Designing a minibinder against lipoprotein LpqN

The target, LpqN from Mycobacteriaceae (possibly one domain of it): MPAPEEVWNSSALTQFIRVSADTPRADPNGKLINEDVKGFCLVTQTIAFYRDNNSARDVFDKLAKGMRDAAGSTVTSSDGKSLVVNSEQRGTGKEVTVLRGERNMLAQVYVLPAASNEGAISVAETIFSKMNRVD

The starting binder, 66 residues long: MLRIRIEFIDDETGELVVLSMTPDKPLTAEQVKKLEAFVRENPKPAEIVGLNYTVEDGKVVNVELL

Predicted structure:
Amino acid sequence: MPAPEEVWNSSALTQFIRVSADTPRADPNGKLINEDVKGFCLVTQTIAFYRDNNSARDVFDKLAKGMRDAAGSTVTSSDGKSLVVNSEQRGTGKEVTVLRGERNMLAQVYVLPAASNEGAISVAETIFSKMNRVD
Amino acid sequence: MLRIRIEFIDDETGELVVLSMTPDKPLTAEQVKKLEAFVRENPKPAEIVGLNYTVEDGKVVNVELL
């Protein structure tokens, strides 16, 4: 689930990092097979800081709208800070996307396939716990 | 086998940098320099994602997500 760079990359963006871990499957000839093949697993964390809280909120709202409007998505949790959306992709299994925003920071956690939402939610909680502690 | 992909905005160019590695294909020295520069200029995002890495012989040989 690559996020559109245009939405994240508002003029107020000050810091951005995305880290992904996945397990590509090699074919019998030893060539790595990309994420379209059966057996693929992916976890992505995206962190963005913005110049001010209002700028981060504006980006959050745009991302959240896209998440709610995506075909096949189901909102399973929503409050003022967090949005949790599930979806199902053909042949790849259940996806969980957690978007959370506090102050001038956004984080998105994406897991494919996910047995439950709890892991992605816990990662997002840990991200913001670290943010609050470092400040 | 785990593949790690790291994406960040290069402070000088404003462009997205994409780095990818596995144990068999570590980051090049040039890629390591870009990652180190990002971490130096952006320590808080790097700490939050839990990006810990080990350098041996000028190569990143391990990356951990905490």
């Amino acid at each position: 689930m690559p996020a559109p760079e245009e939405v994240w990359n508002s003029s107020a963006l000050t810091q951005f990092i995305r880290v992904s871990a996945d397990t590509p499957r090699a074919d019998p000839n030893g060539k790595l097979i990309n994420e379209d093949v059966k057996g693929f697993c992916l976890v992505t964390q995206t962190i963005a800081f913005y110049r001010d809280n209002n700028s981060a909120r504006d980006v959050f709202d745009k991302l959240a709208k896209g998440m709610r409007d995506a075909a096949g998505s189901t909102v399973t949790s929503s409050d003022g800070k967090s949005l949790v959306v599930n979806s199902e992709q053909r042949g790849t299994g259940k996806e969980v996307t957690v978007l959370r925003g506090e102050r001038n920071m956004l984080a998105q956690v994406y897991v494919l396939p996910a047995a439950s939402n709890e892991g992605a939610i816990s990662v997002a909680e840990t991200i913001f716990s670290k943010m609050n502690r470092v400040d | 086998m785990l593949r790690i992909r790291i994406e960040f905005i290069d402070d000088e160019t404003g462009e997205l940098v994409v780095l990818s590695m596995t144990p068999d294909k570590p980051l090049t020295a040039e890629q390591v320099k870009k990652l180190e520069a990002f971490v130096r200029e952006n320590p808080k995002p790097a700490e939050i994602v839990g990006l810990n890495y080990t350098v041996e012989d000028g190569k990143v040989v391990n990356v951990e997500l905490l």

The site centers on a target strand running from Gln15 to Asp22, which pairs with the binder's first strand through backbone hydrogen bonds. Beside it, the binder's second helix meets a largely hydrophobic surface that includes target Ile47, Phe49, Ile127 and Met131.

All structures and binding outcomes here are computer predictions, not measurements. Each round mutates the best design so far, called the reference, and is judged against it.

Q: What does P45A do in the binder's second helix?

A: It is computed to be favorable. Binder Pro45 rests against target Gln15 and Phe49, and alanine keeps the Phe49 contact. Nearby, binder Ile48 reaches target Val134, while binder Glu7 loses both a salt bridge to target Arg18 and a like-charge approach to target Glu5. Alanine may let the helix settle more comfortably than rigid proline does. P45A joins the reference.

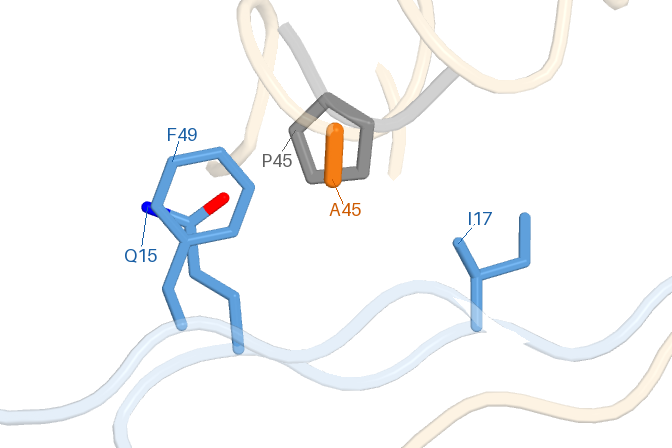
P45A is shown with the old side chain in gray, the new one in orange, and target Gln15, Ile17 and Phe49 in blue. In every panel, a dashed line is a polar contact in that particular model; the text counts only contacts that most of the models share.

Q: How does K44R/G50R/N52V fare, in the second helix and the following loop?

A: The combination is computed to be unfavorable and is dropped. Binder Lys44 touches target Phe49, Val134 and Asp135, whereas arginine touches Phe49 and Met131. Neither new loop residue finds a lasting partner. The binder shifts, and its Ile48 loses target Phe49 and Val134. Poorer hydrophobic packing may be the cost, but no single mutation can be blamed.

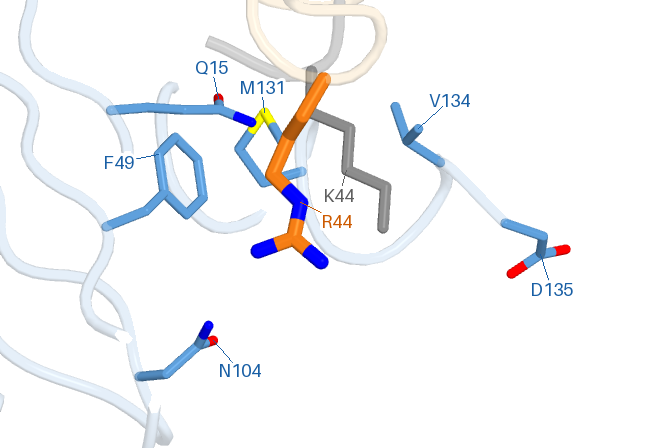
K44R appears with target residues including Phe49, Met131, Val134 and Asp135.

Q: What follows from N52S alone in that loop?

A: Serine is computed to be favorable, and N52S is carried forward. Neither asparagine nor the smaller serine stays in touch with the target, so the contacts do not explain the gain.

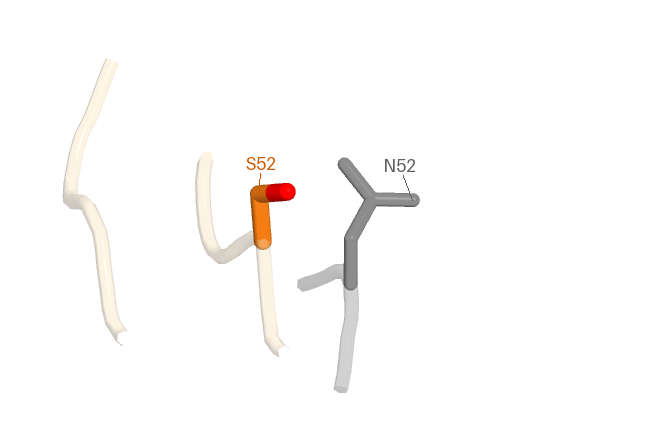
N52S is shown with no target residue near enough to draw.

Q: What happens when G50A adds a methyl group to the same loop?

A: This mutation is computed to be unfavorable, so glycine stays. Binder Gly50 makes a backbone hydrogen bond to target Gln45, while alanine only grazes target Lys130. Binder Ile48 gains contacts, but binder Ile9 loses its backbone bond to target Phe16. The loop may need glycine's small size or unusual backbone freedom.

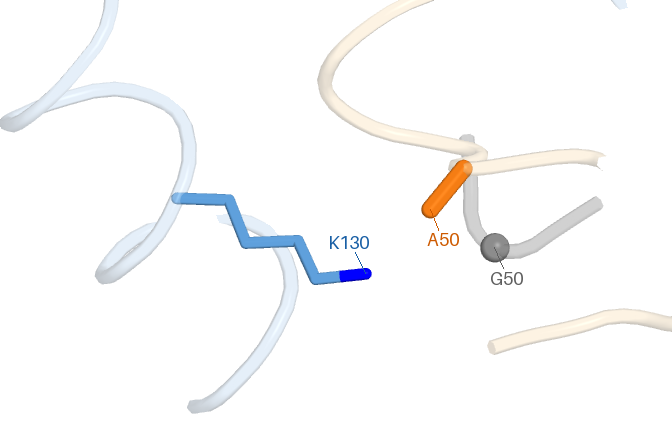
G50A appears beside target Lys130, with the old binder laid onto the new pose.

Q: How does I4L/F8M/G50I, spanning the first strand and that loop, compare?

A: It is computed to be strongly unfavorable and is discarded. In the reference, binder Ile4 brushes the target strand, Phe8 lies against target Ile17, and Gly50 bonds to target Gln45. The variant cannot be placed reliably, so its contacts are unknown. A branched residue replacing glycine is a plausible culprit after G50A, though this round does not isolate it.

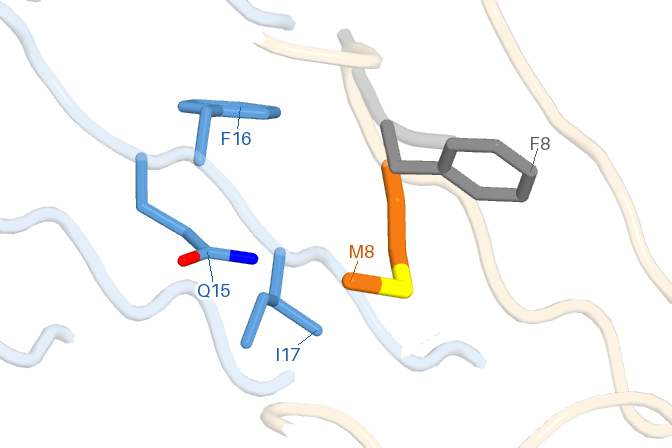
F8M is shown with target Gln15, Phe16 and Ile17.

Q: What is the effect of T22S in another binder loop?

A: The swap is computed to be unfavorable, and threonine is retained. Neither residue holds a contact with the target. Elsewhere, binder Ile9 loses its backbone bond to target Phe16, and target Ala21 trades binder Leu65 for Leu2. Any effect of the missing methyl group is presumably indirect.

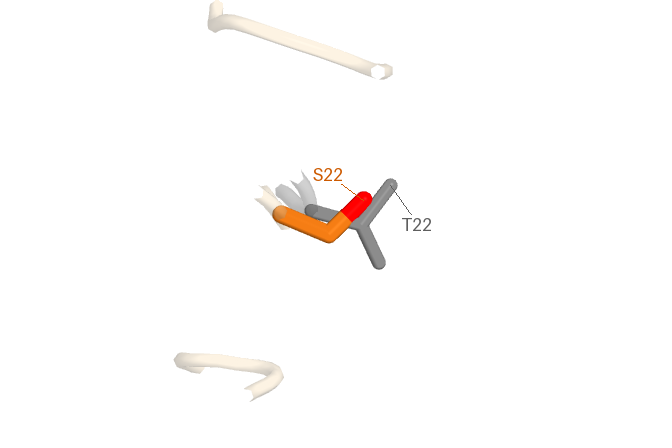
T22S is shown without target residues, as none lies close.

Q: What comes of F8K/T28D/I48T, in the first strand, a loop and the second helix?

A: Together these are computed to be strongly unfavorable, and none is kept. No dependable model of the complex emerges. In the reference, binder Phe8 covers target Ile17, binder Ile48 nestles among target Ile47, Phe49, Lys130, Met131 and Val134, and binder Thr28 has no stable partner. Replacing the two hydrophobic residues with charged or polar ones probably deprives these surfaces of their packing.

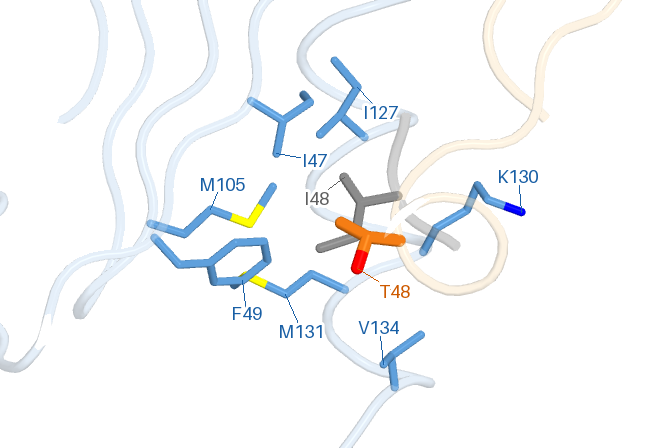
I48T appears among target residues including Ile47, Phe49, Ile127 and Met131.

Q: How does the first strand respond to I6V?

A: Shortening this side chain is computed to be unfavorable, so Ile6 remains. Valine still meets target Ile17 and Val19. However, binder Phe38 loses target Phe16, binder Ala45 loses target Gln15, and binder Gly50 loses its bond to target Gln45. A new salt bridge from binder Glu47 to target Arg133 apparently does not compensate. Isoleucine's extra carbon may support the surrounding fit.

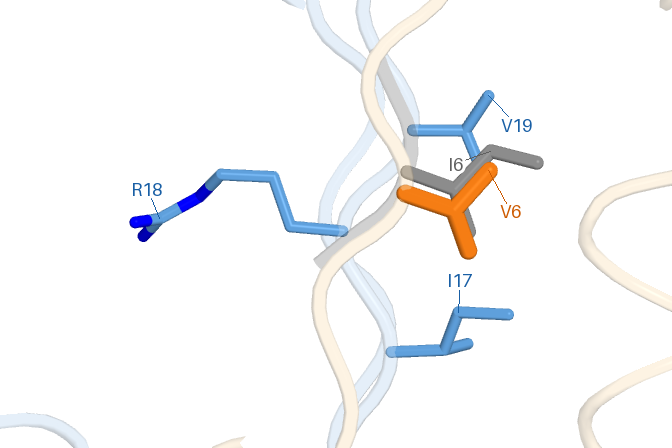
I6V is shown with target Ile17, Arg18 and Val19.

Q: What does F38Y bring to the first helix?

A: Tyrosine is computed to be unfavorable and is not adopted. Binder Phe38 leans on target Phe16 and Ile17. Tyrosine keeps Ile17 and exchanges the Phe16 packing for a hydrogen bond to that residue's backbone. Meanwhile, binder Gly50 and Leu51 lose target Gln45 and Val19, respectively. An added hydrogen bond need not improve the interface as a whole.

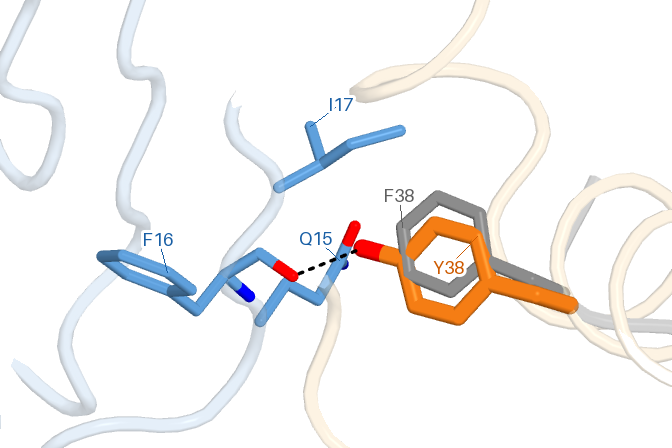
F38Y appears beside target Gln15, Phe16 and Ile17.

Q: How does I4L/E7N/F8Y, entirely within the first strand, turn out?

A: This set is computed to be strongly unfavorable, leaving the reference unchanged. Binder Glu7 pairs its backbone with target Arg18 and lies against it, binder Phe8 touches target Ile17, and binder Ile4 makes only glancing contact. The variant's placement is too uncertain to compare. Added polarity beside Ile17 may hurt, but I4L also appears in an earlier large loss, so the cause is unresolved.

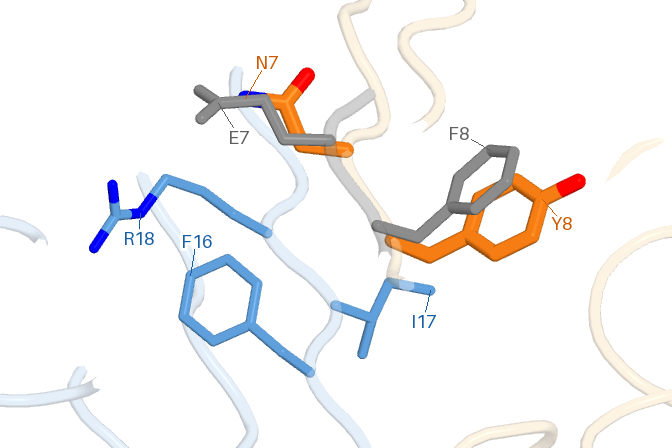
E7N/F8Y is shown with target Phe16, Ile17 and Arg18.

Q: What about R5W/G50D/L65Y, at one strand position and two loop positions?

A: The trio is computed to be unfavorable and is set aside. Binder Trp5 preserves the backbone bond to target Ser20 and adds packing against Ser20 and Asp22, while binder Asp50 preserves the bond to target Gln45. Tyrosine, however, gives up binder Leu65's contacts with target Val19, Ser20, Ala21 and Gln45, and binder Ile9 loses its bond to target Phe16. These losses may outweigh the new packing.

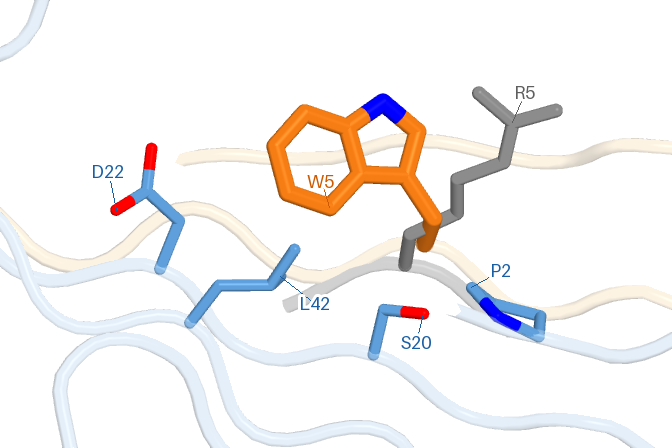
R5W appears with target Pro2, Ser20, Asp22 and Leu42.

Q: What results from K34F/V39R/E41Q in the first helix?

A: The trio is computed to be favorable and enters the reference. None of the old residues steadily touches the target, and of the new ones only Gln41 skims target Gln15. Next door, binder Asn42 gains a hydrogen bond to the backbone of target Phe16 and contact with Ile17. Binder Leu16 also reaches Phe16, although some other packing is lost. The benefit may come from repositioned neighbors and cannot be assigned to one mutation.

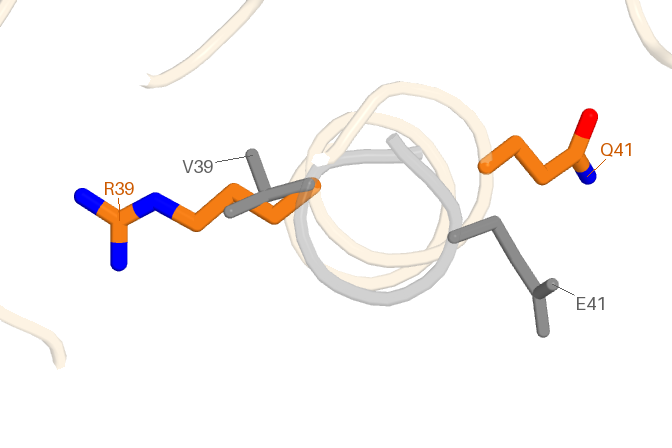
V39R/E41Q is shown with no target residue within drawing range.

Q: How does N42I fare in the loop between the helices?

A: Isoleucine here is computed to be strongly unfavorable, so Asn42 stays. The new side chain touches target Gln15 and Ile17 but cannot reproduce asparagine's hydrogen bond to the backbone of target Phe16. Binder Leu66 also loses target Thr126. This suggests that the target backbone needs a polar partner here, which extra hydrophobic contact cannot replace.

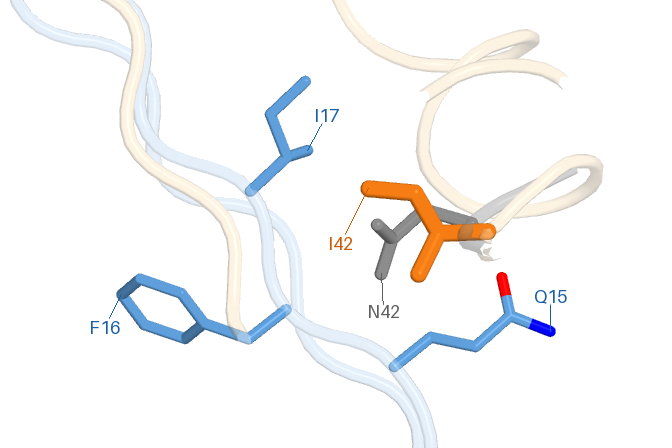
N42I appears next to target Gln15, Phe16 and Ile17.

Q: What happens with F38I in the first helix?

A: Removing the ring is computed to be unfavorable, and Phe38 is kept. Isoleucine still reaches target Ile17, but binder Phe8 no longer does. The salt bridge from binder Glu7 to target Arg18 returns without rescuing the design. Taken with F38Y, this suggests that the position suits a ring without a polar tip.

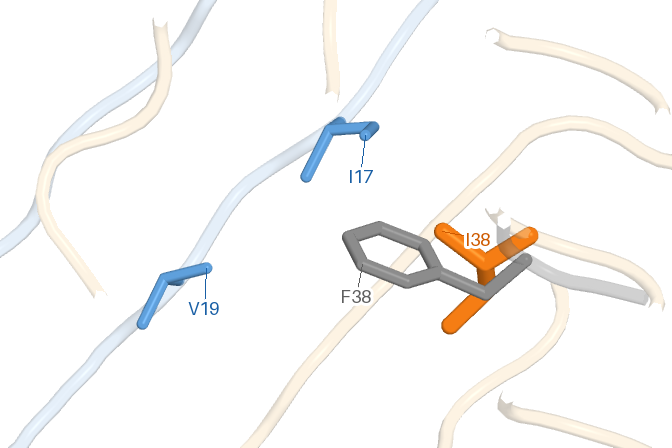
F38I is shown with target Ile17 and Val19.

Q: What does F38E/K44S/I48P do across the two helices?

A: It is computed to be strongly unfavorable and is rejected, with no trustworthy bound arrangement to inspect. In the reference, binder Phe38 meets target Ile17, binder Lys44 hydrogen-bonds to target Gln15 and Asp135, and binder Ile48 fills the hydrophobic patch. A charge beside Ile17, a shorter reach at position 44 and a proline that can disrupt the helix could each contribute.

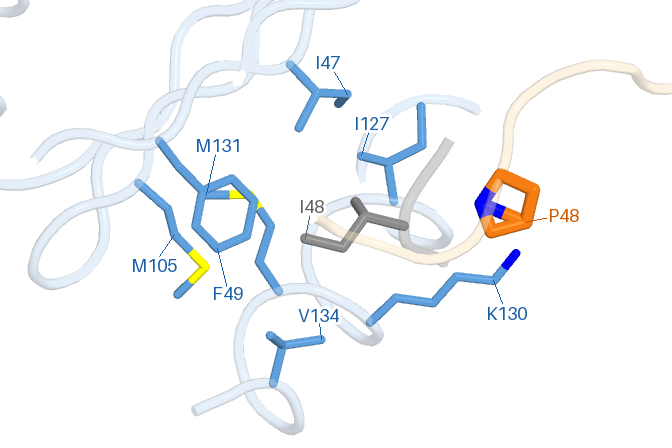
I48P is laid onto the earlier design's pose, near target residues including Ile47, Phe49 and Met131.

Q: How does D11E/P43D/L51I, in two loops and the start of the second helix, compare?

A: These mutations are computed to be strongly unfavorable, and the reference stands. Binder position 11 still has no steady partner, and position 43 still only brushes target Gln15. Binder Leu51's packing against target Val19 fades to a light touch with isoleucine. Binder Gly50, Leu65 and Leu66 lose their target contacts too, despite gains at Ile48. A disturbed loop or helix start may be responsible, but the round cannot separate them.

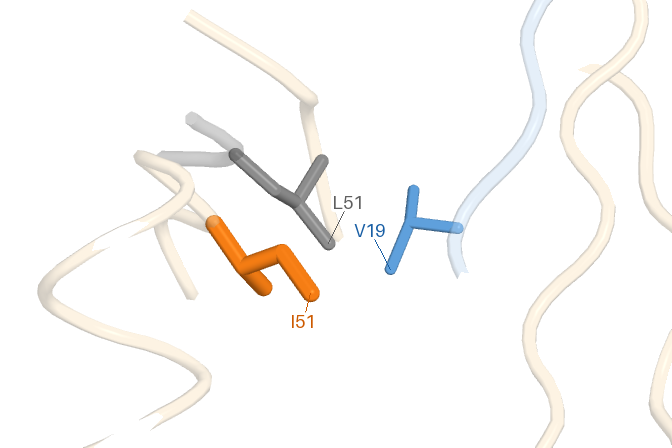
L51I appears beside target Val19.

The best design carries K34F/V39R/E41Q/P45A/N52S and is computed to be far more favorable than the start, with a confidently predicted interface.

Its sequence: MLRIRIEFIDDETGELVVLSMTPDKPLTAEQVKFLEAFRRQNPKAAEIVGLSYTVEDGKVVNVELL

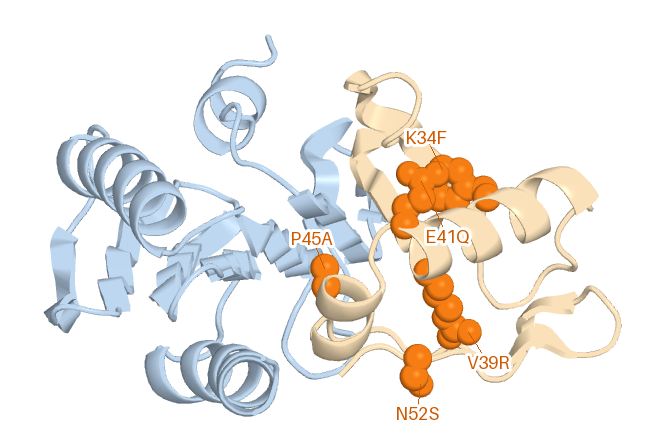
The whole final complex shows the target in pale blue, the binder in pale orange, and side chains that differ from the start as orange spheres.

The predictions favor a binder that pairs with the target strand, using backbone hydrogen bonds from binder Arg3, Arg5, Glu7 and Ile9 to target Asp22, Ser20, Arg18 and Phe16, respectively. They also favor hydrophobic cover beside that strand: binder Phe8 and Phe38 over target Ile17, binder Val49 and Leu51 over target Val19, and binder Ile48 in the patch around target Ile47, Phe49 and Met131. Binder Lys44 borders that patch, reaching target Val134 and Asp135.

Single mutations give the clearest predicted preferences in the binder: isoleucine over valine at 6, threonine over serine at 22, phenylalanine at 38, a hydrogen-bonding asparagine at 42, alanine over proline at 45, glycine at 50 and serine over asparagine at 52. Combined mutations argue, less directly, against polar replacements at 8 and 48, proline at 48 and tyrosine at 65. Overall, the predictions disfavor gaining an isolated contact at the expense of the bonds to target Phe16 or the fit around target Ile17 and Val19.